Engineer: The target is a histidine phosphatase family protein from Nocardia cyriacigeorgica: MDEAIAYPLPRPTEIAGVWAIRHGQSTVNAAAERPDADTRPRVPDRTIELSALGRQQAAALGVWWSRLGGDRPRIVLCSPYLRTRHTWAAMEQAAHGCGDDPVVVVDERLRDREMGALELWSPAAIRRDAPEEAERRARLGDWFYRPPGGESLADVTLRVRDLINDLERPAARAHILIVAHDATIAALRRIFAGPGSELPEELPPVPNASVSQWIQDQGRLKLVRWGASVNEGIA

The starting nanobody is: QVQLQESGGGLVQPGGSLRLSCAASGSINDQYILGWYRQAPGKQRELVAAILGSRITNYADSVKGRFTISRDNAKNTVYLQMNSLKPEDTAVYYCTAAPVTTRANYWGQGTQVTVSS

Predicted complex (target, then binder):
């Protein structure tokens, strides 16, 4: 289509910037790295804690946080899950209160994608014990696939968009830090890219303790970095 | 710039209710994070509740379901409705306001809440 059509554009945003951090490695993430990772833990997902490595990662994030300049966010939005709250707590401790008093808000709209009956199932366990669900996911794709009792990525994006909409006025001209999960950070990328953007169905990975960043550019939040490690000299 | 004055504290029996009010001398708007902190004797000050904009709220786990923060920007006032009060809620309660675009933090002088039989 060569002629410009007056499509609805995403509304301009006045938010100055967004940092998004995926929590440090959890005990479930660590278990999934083992060669025999084929488990279905029976604990509530919200109670999964950081591994020892996850706590070290969070402390490194705190050092990085303490070195941010005058654009360091006043607003920290955190998922209610223990692994995200503990990631922030370890960051705050490592930063030693470096003269900054961010206000931390825990918001349920940042919780991880609810997987329903498949909560905490490994992909191997799904393929073995619920192959019909693996087939449904492959046919429908992650955007629309809902695990039984759970959420699609579209559902997650709707609730994260609701949070972003609530932030537009109060966070105008401010920088925000979000501490959350890979699914919610993927939702942010789709929200900030706007309707009609051509993003792949599967985005690049969001590693544990990684940093993603958007900066204001002419009424839009433009992606600057995705899934970056603080140990590689990012600022 | 902004002066904050708490009111509504006092002595109440366990299970009772109180409503704290905090009047701001300057204009507050949706770009202020408004909050309530408390400090019991010998303990560190802790966040009780915060509100950003009209709908972004956060509560300490110890008060969830019992306390409600609200704001009325037209009256330059923030409220804390405290229900089902427990002796552990005994503390000095401080109102706070923090604009999101600056590093300023404004604090009230505090109001005593005592929950005792």
């Amino acid at each position: 289509m060569d002629e410009a059509i007056a499509y609805p554009l995403p509304r301009p945003t006045e938010i100055a910037g967004v940092w998004a951090i995926r929590h440090g490695q959890s005990t479930v993430n660590a278990a999934a790295e083992r060669p025999d990772a084929d488990t279905r833990p029976r604990v509530p997902d919200r109670t999964i804690e950081l591994s020892a490595l996850g706590r070290q990662q969070a402390a490194a994030l705190g050092v990085w946080w303490s070195r941010l300049g005058g654009d360091r966010p006043r607003i920290v939005l955190c998922s209610p899950y223990l692994r995200t709250r503990h990631t922030w707590a370890a960051m705050e401790q490592a930063a030693h209160g470096c003269g900054d008093d961010p206000v931390v808000v825990v918001d349920e709209r940042l919780r991880d994608r609810e997987m329903g009956a498949l909560e905490l199932w490994s992909p191997a366990a799904i393929r073995r014990d619920a192959p019909e669900e693996a087939e449904r996911r492959a046919r429908l794709g992650d955007w629309f696939y809902r695990p039984p009792g759970g959420e699609s990525l579209a559902d997650v994006t709707l609730r994260v968009r609701d949070l972003i909409n609530d932030l537009e006025r109060p966070a105008a001209r401010a920088h925000i830090l979000i501490v959350a999960h890979d699914a919610t950070i993927a939702a942010l990328r789709r929200i900030f890219a706007g309707p009609g953007s051509e993003l792949p169905e599967e985005l690049p990975p969001v590693p544990n303790a990684s940093v993603s960043q958007w900066i204001q550019d002419q009424g839009r939040l433009k992606l600057v970095r995705w899934g970056a490690s603080v140990n590689e000299g990012i600022a | 710039q902004v002066q904050l004055q708490e009111s509504g504290g006092g002595l109440v029996q366990p299970g009772g209710s109180l409503r704290l009010s905090c009047a701001a001398s300057g204009s507050i708007n949706d770009q202020y994070i408004l909050g309530w902190y408390r400090q019991a004797p010998g303990k560190q000050r802790e966040l009780v509740a915060a509100i950003l904009g009209s709908r972004i709220t956060n509560y300490a786990d110890s008060v969830k379901g019992r306390f409600t923060i609200s704001r009325d920007n037209a009256k330059n006032t923030v409220y804390l409705q405290m229900n089902s009060l427990k002796p552990e809620d005994t503390a000095v309660y401080y109102c706070t306001a923090a604009p999101v675009t600056t590093r300023a933090n404004y604090w009230g002088q505090g109001t005593q809440v005592t929950v005792s039989s």

Numbering runs sequentially along each chain, without an antibody scheme. How does the binder sit?

Analyst: In CDR1, Asp30 pairs with target Arg169. CDR2 rests on a hydrophobic patch that includes target Ile75, Val105 and Leu167, while CDR3 hydrogen-bonds to target Arg74. Framework Asp61 pairs with target Arg85. All structures and outcomes here are computed, and would need experiments to confirm them.

Engineer: Binder Leu52 in CDR2 touches target Ile75 and Pro170. What does Leu52 to Met do?

Analyst: The mutant outperforms the start in silico and becomes the current lead. Met keeps both contacts and adds target Leu167, probably because its flexible chain reaches further into the patch. Elsewhere, two hydrogen bonds and one packing contact are lost.

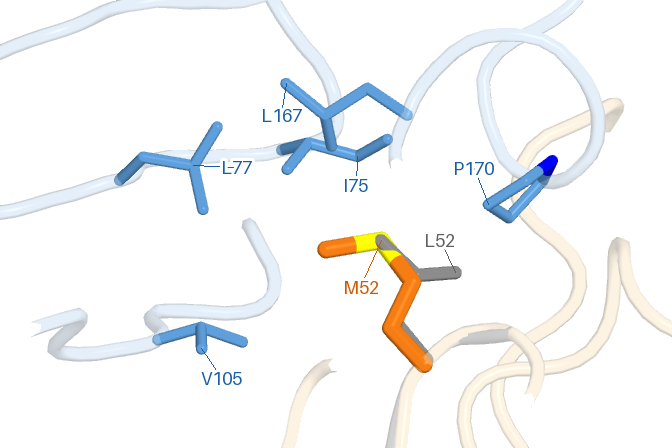
Leu52 to Met near target Ile75, Leu167 and Pro170, with the old side chain gray, the new one orange and target residues blue. These views use one predicted model apiece and draw its polar contacts as dashes; a bond that most other predictions lack is treated as absent in the text.

Engineer: Binder Asn58 lies against target Val105 and Val106. What about Asn58 to Ser?

Analyst: It is expected to be a stronger binder, so the change is kept. Ser touches both valines and hydrogen-bonds to the backbone of target Val106. A short hydroxyl side chain seems well placed for this strand.

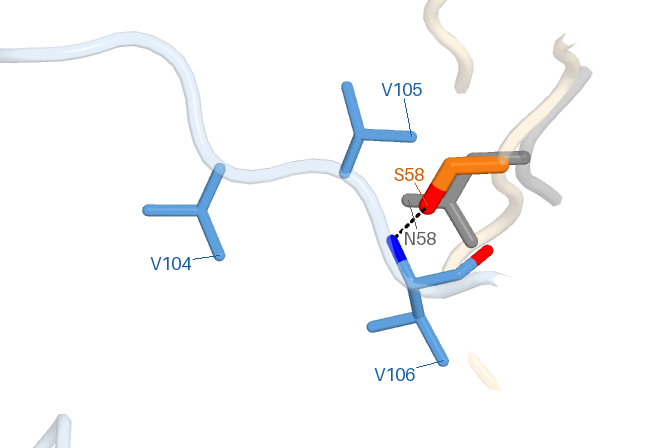
Asn58 to Ser beside target Val104, Val105 and Val106.

Engineer: Binder Ile33 contacts target Ile75 and Val103, and binder Val100 contacts target Ile75 and Ala174. What if Ile33 to Ala and Val100 to Ala come together?

Analyst: The pair outperforms the current lead in silico, and both carry forward. Ala33 retains target Val103, while Ala100 only grazes the surface. Binder Met52 trades target Leu167 and Ala171 for Val103 and Val105. Less bulk may let the loops settle, though this mutant cannot separate the two changes.

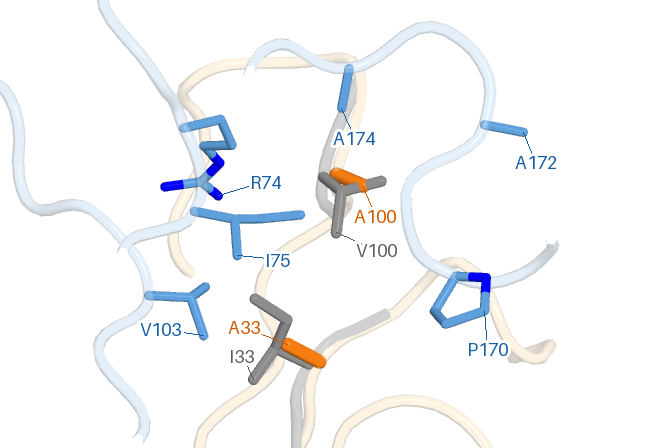
Ile33 to Ala and Val100 to Ala near target Ile75, Val103 and Ala174.

Engineer: Binder Gly53 just brushes target Pro170. How does Gly53 to Asn fare?

Analyst: It underperforms in silico, so Gly stays. Asn gains a hydrogen bond to the backbone of target Asp166, but binder Met52 exchanges target Val103 for Leu167. A side chain here may disturb the loop's shape.

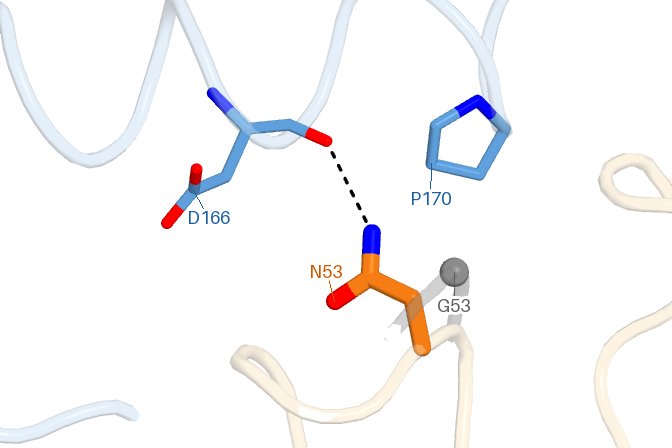
Gly53 to Asn beside target Asp166 and Pro170.

Engineer: Binder Arg55 forms salt bridges with target Asp162 and Asp166, though it sits near the like-charged target Arg109. And Arg55 to Ile?

Analyst: Expect a much weaker binder; the current lead stands. Ile still touches target Asp166, but both salt bridges vanish. Pairing with that acidic helix apparently outweighs any repulsion from the nearby arginine.

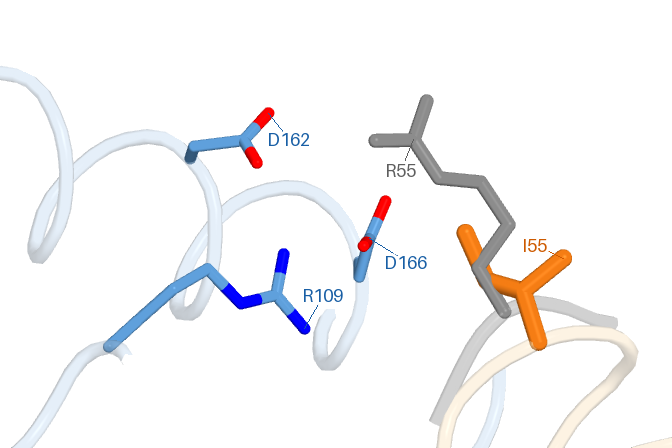
Arg55 to Ile with target Arg109, Asp162 and Asp166.

Engineer: In CDR3, Thr102 hydrogen-bonds through its backbone to target Arg74. What happens with Thr102 to Asp?

Analyst: This mutant underperforms in silico and is dropped. That bond survives, but the one from binder Ala104 to the same arginine is lost. The carboxylate forms no salt bridge and may unsettle the loop.

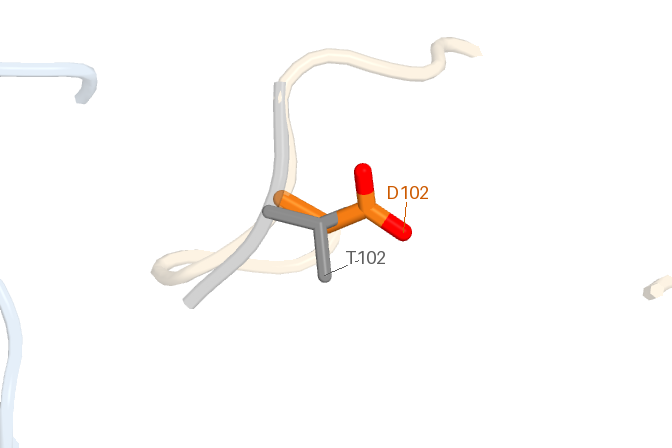
Thr102 to Asp, with no target residue close enough to be drawn.

Engineer: Binder Arg103 makes a salt bridge with target Asp100 and a hydrogen bond to the backbone of target Arg72. What about Arg103 to Thr?

Analyst: Weaker binding is predicted, so Arg remains. Thr touches target Asp100 but makes neither polar interaction, presumably for lack of reach and charge.

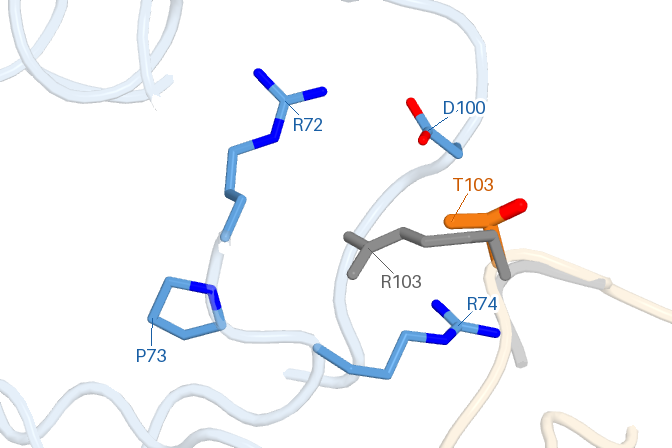
Arg103 to Thr near target Arg72, Arg74 and Asp100.

Engineer: Back at binder Thr102, with its backbone bond to target Arg74, what does Thr102 to Ser give?

Analyst: It performs about the same in silico, and the current lead keeps Thr. The contacts are unchanged, suggesting that the threonine methyl contributes little.

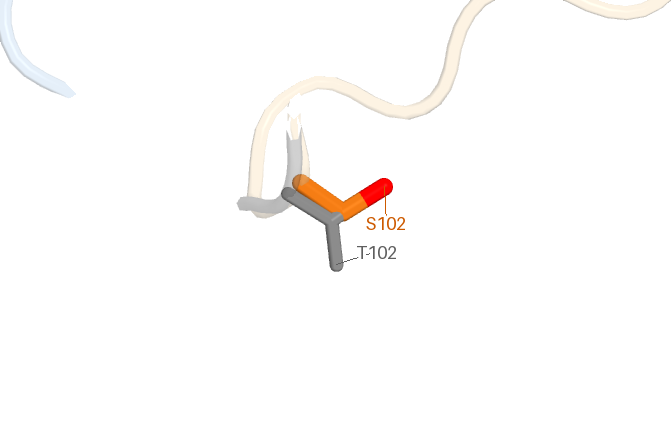
Thr102 to Ser, with no target residue near enough to show.

Engineer: Binder Ala98 lightly touches target Arg74 and Val103, and binder Thr101 rests on target Arg173. How do Ala98 to Asp and Thr101 to Leu do together?

Analyst: They underperform badly in silico, and neither is kept. Asp98 forms a salt bridge with target Arg74 and contacts Val103, while Leu101 adds target Ala174. However, binder Pro99 loses its backbone bond to target Arg74, and binder Met52 leaves target Val103 and Val105. The new contacts may displace better ones, but either change could be responsible.

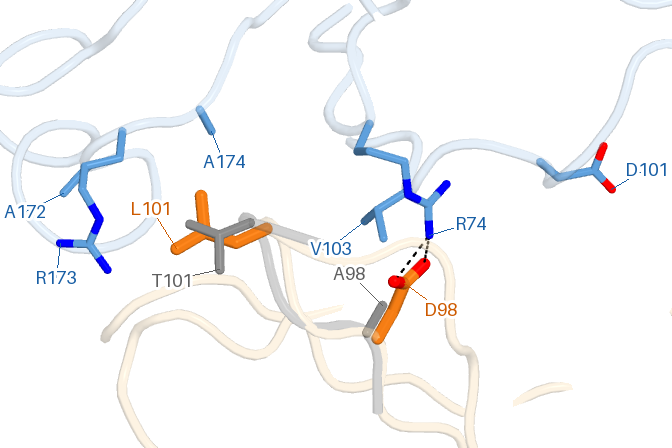
Ala98 to Asp and Thr101 to Leu near target Arg74, Val103, Arg173 and Ala174.

Engineer: Binder Ile56 nestles among target Val105, Leu163, Asp166 and Leu167. What does Ile56 to Leu do?

Analyst: The mutant is expected to be a weaker binder, so Ile stays. Of those four target residues, Leu keeps only Asp166 and Leu167. The two side chains are the same size, so the site probably prefers the branching of Ile.

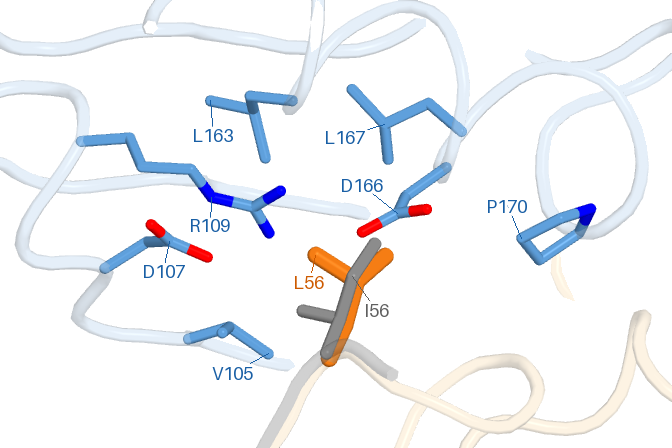
Ile56 to Leu among target Val105, Leu163, Asp166 and Leu167.

Engineer: Binder Ala100 skims target Arg74, Ile75, Pro170 and Ala174. What about Ala100 to Asp?

Analyst: Predicted binding is far weaker, and the change is discarded. Asp only brushes target Arg173, and the pose shifts, bringing framework Tyr37 against the target while binder Met52 and Ile56 each lose a contact. A charge is probably hard to accommodate beside this largely nonpolar surface.

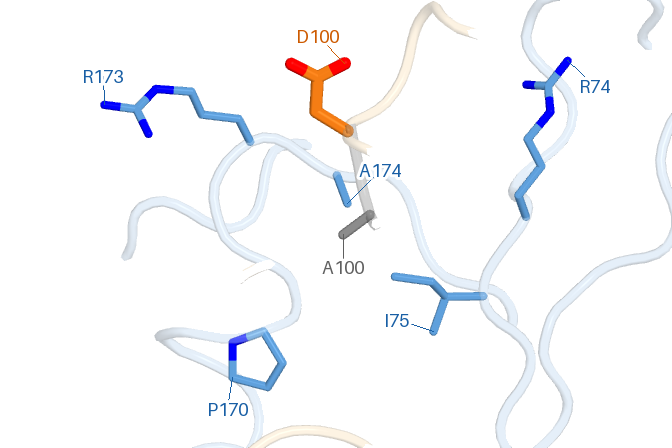
Ala100 to Asp near target Arg74, Ile75, Pro170, Arg173 and Ala174.

Engineer: From that same glancing contact, what does binder Ala100 to Val do?

Analyst: It roughly ties the current lead in silico, so Ala stays. Val regains target Ile75, while binder Thr101 loses target Arg173. Because this restores the starting residue at no clear cost, the earlier double mutant's gain likely comes from Ile33 to Ala.

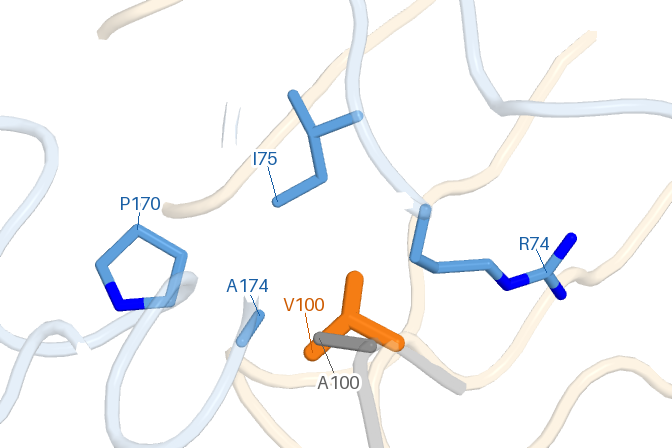
Ala100 to Val near target Arg74, Ile75, Pro170 and Ala174.

Engineer: Binder Ala98 has only slight contact with target Arg74 and Val103. How does Ala98 to Leu fare?

Analyst: In silico it underperforms, leaving the current lead in place. Leu presses against target Arg74 and Pro102. As in the mutant containing Asp98, binder Pro99 loses its bond to target Arg74 and binder Met52 loses target Val103. Larger residues here seem to crowd the interface.

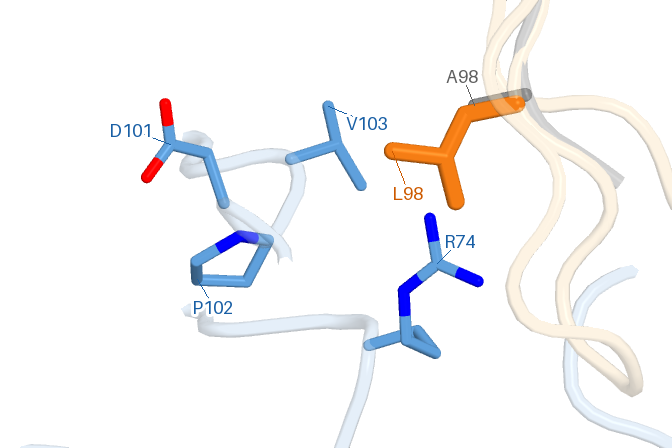
Ala98 to Leu beside target Arg74, Pro102 and Val103.

Engineer: Binder Ile56 contacts target Val105, Leu163, Asp166 and Leu167. What happens with Ile56 to Arg?

Analyst: It is expected to be a far weaker binder and is not adopted. The mutant cannot be placed reliably on the target, so its contacts are unknown. Plausibly, a long charged side chain does not fit a mostly hydrophobic site where even Leu falls short.

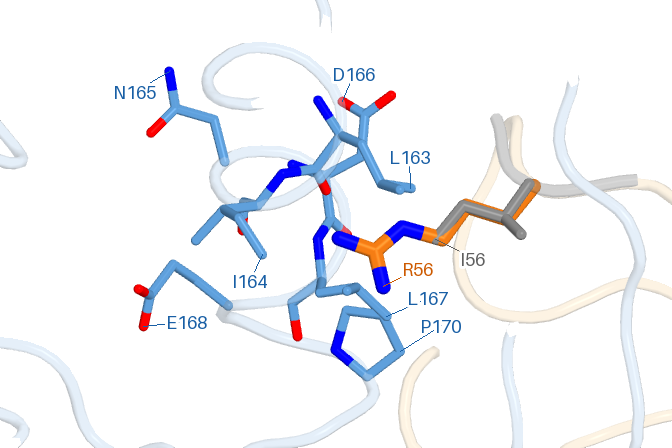
Ile56 to Arg, overlaid on the current lead's pose, near target Leu163, Asp166 and Leu167.

Engineer: Which design is best overall?

Analyst: The one carrying Ile33 to Ala, Leu52 to Met, Asn58 to Ser and Val100 to Ala. It far outperforms the start in silico, and its interface is predicted with confidence. Its sequence is: QVQLQESGGGLVQPGGSLRLSCAASGSINDQYALGWYRQAPGKQRELVAAIMGSRITSYADSVKGRFTISRDNAKNTVYLQMNSLKPEDTAVYYCTAAPATTRANYWGQGTQVTVSS

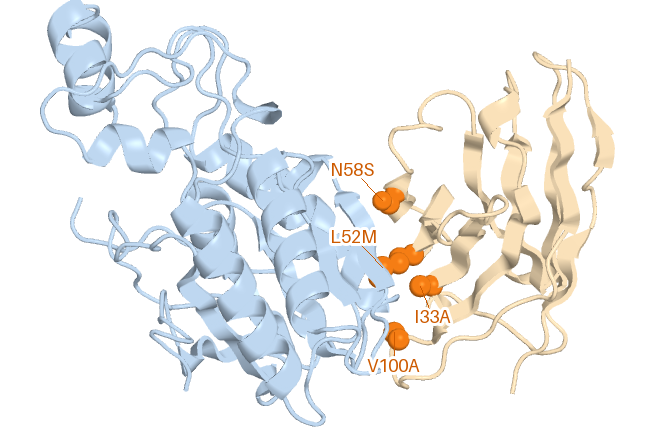
The final complex, with the target pale blue, the binder pale orange and side chains that differ from the start as orange spheres.

Engineer: What does this target want from a binder?

Analyst: The predictions favor a hydrophobic center in CDR2, with flexible Met52 and branched Ile56, and Ser58 bonding to the neighboring target strand. Around it, binder Arg55 pairs with target Asp162 and Asp166, and binder Arg103 with target Asp100. Binder Asp30 and Asp61 also form salt bridges, though no mutant tests them.

They also favor small binder residues at 33, 53 and 98, and a CDR3 backbone that keeps its hydrogen bonds to target Arg74. Binder position 100 accepts Ala or Val, and 102 accepts Thr or Ser. They disfavor Asp at either position, Leu or Arg at 56, and giving up the positive charge at 55 or 103.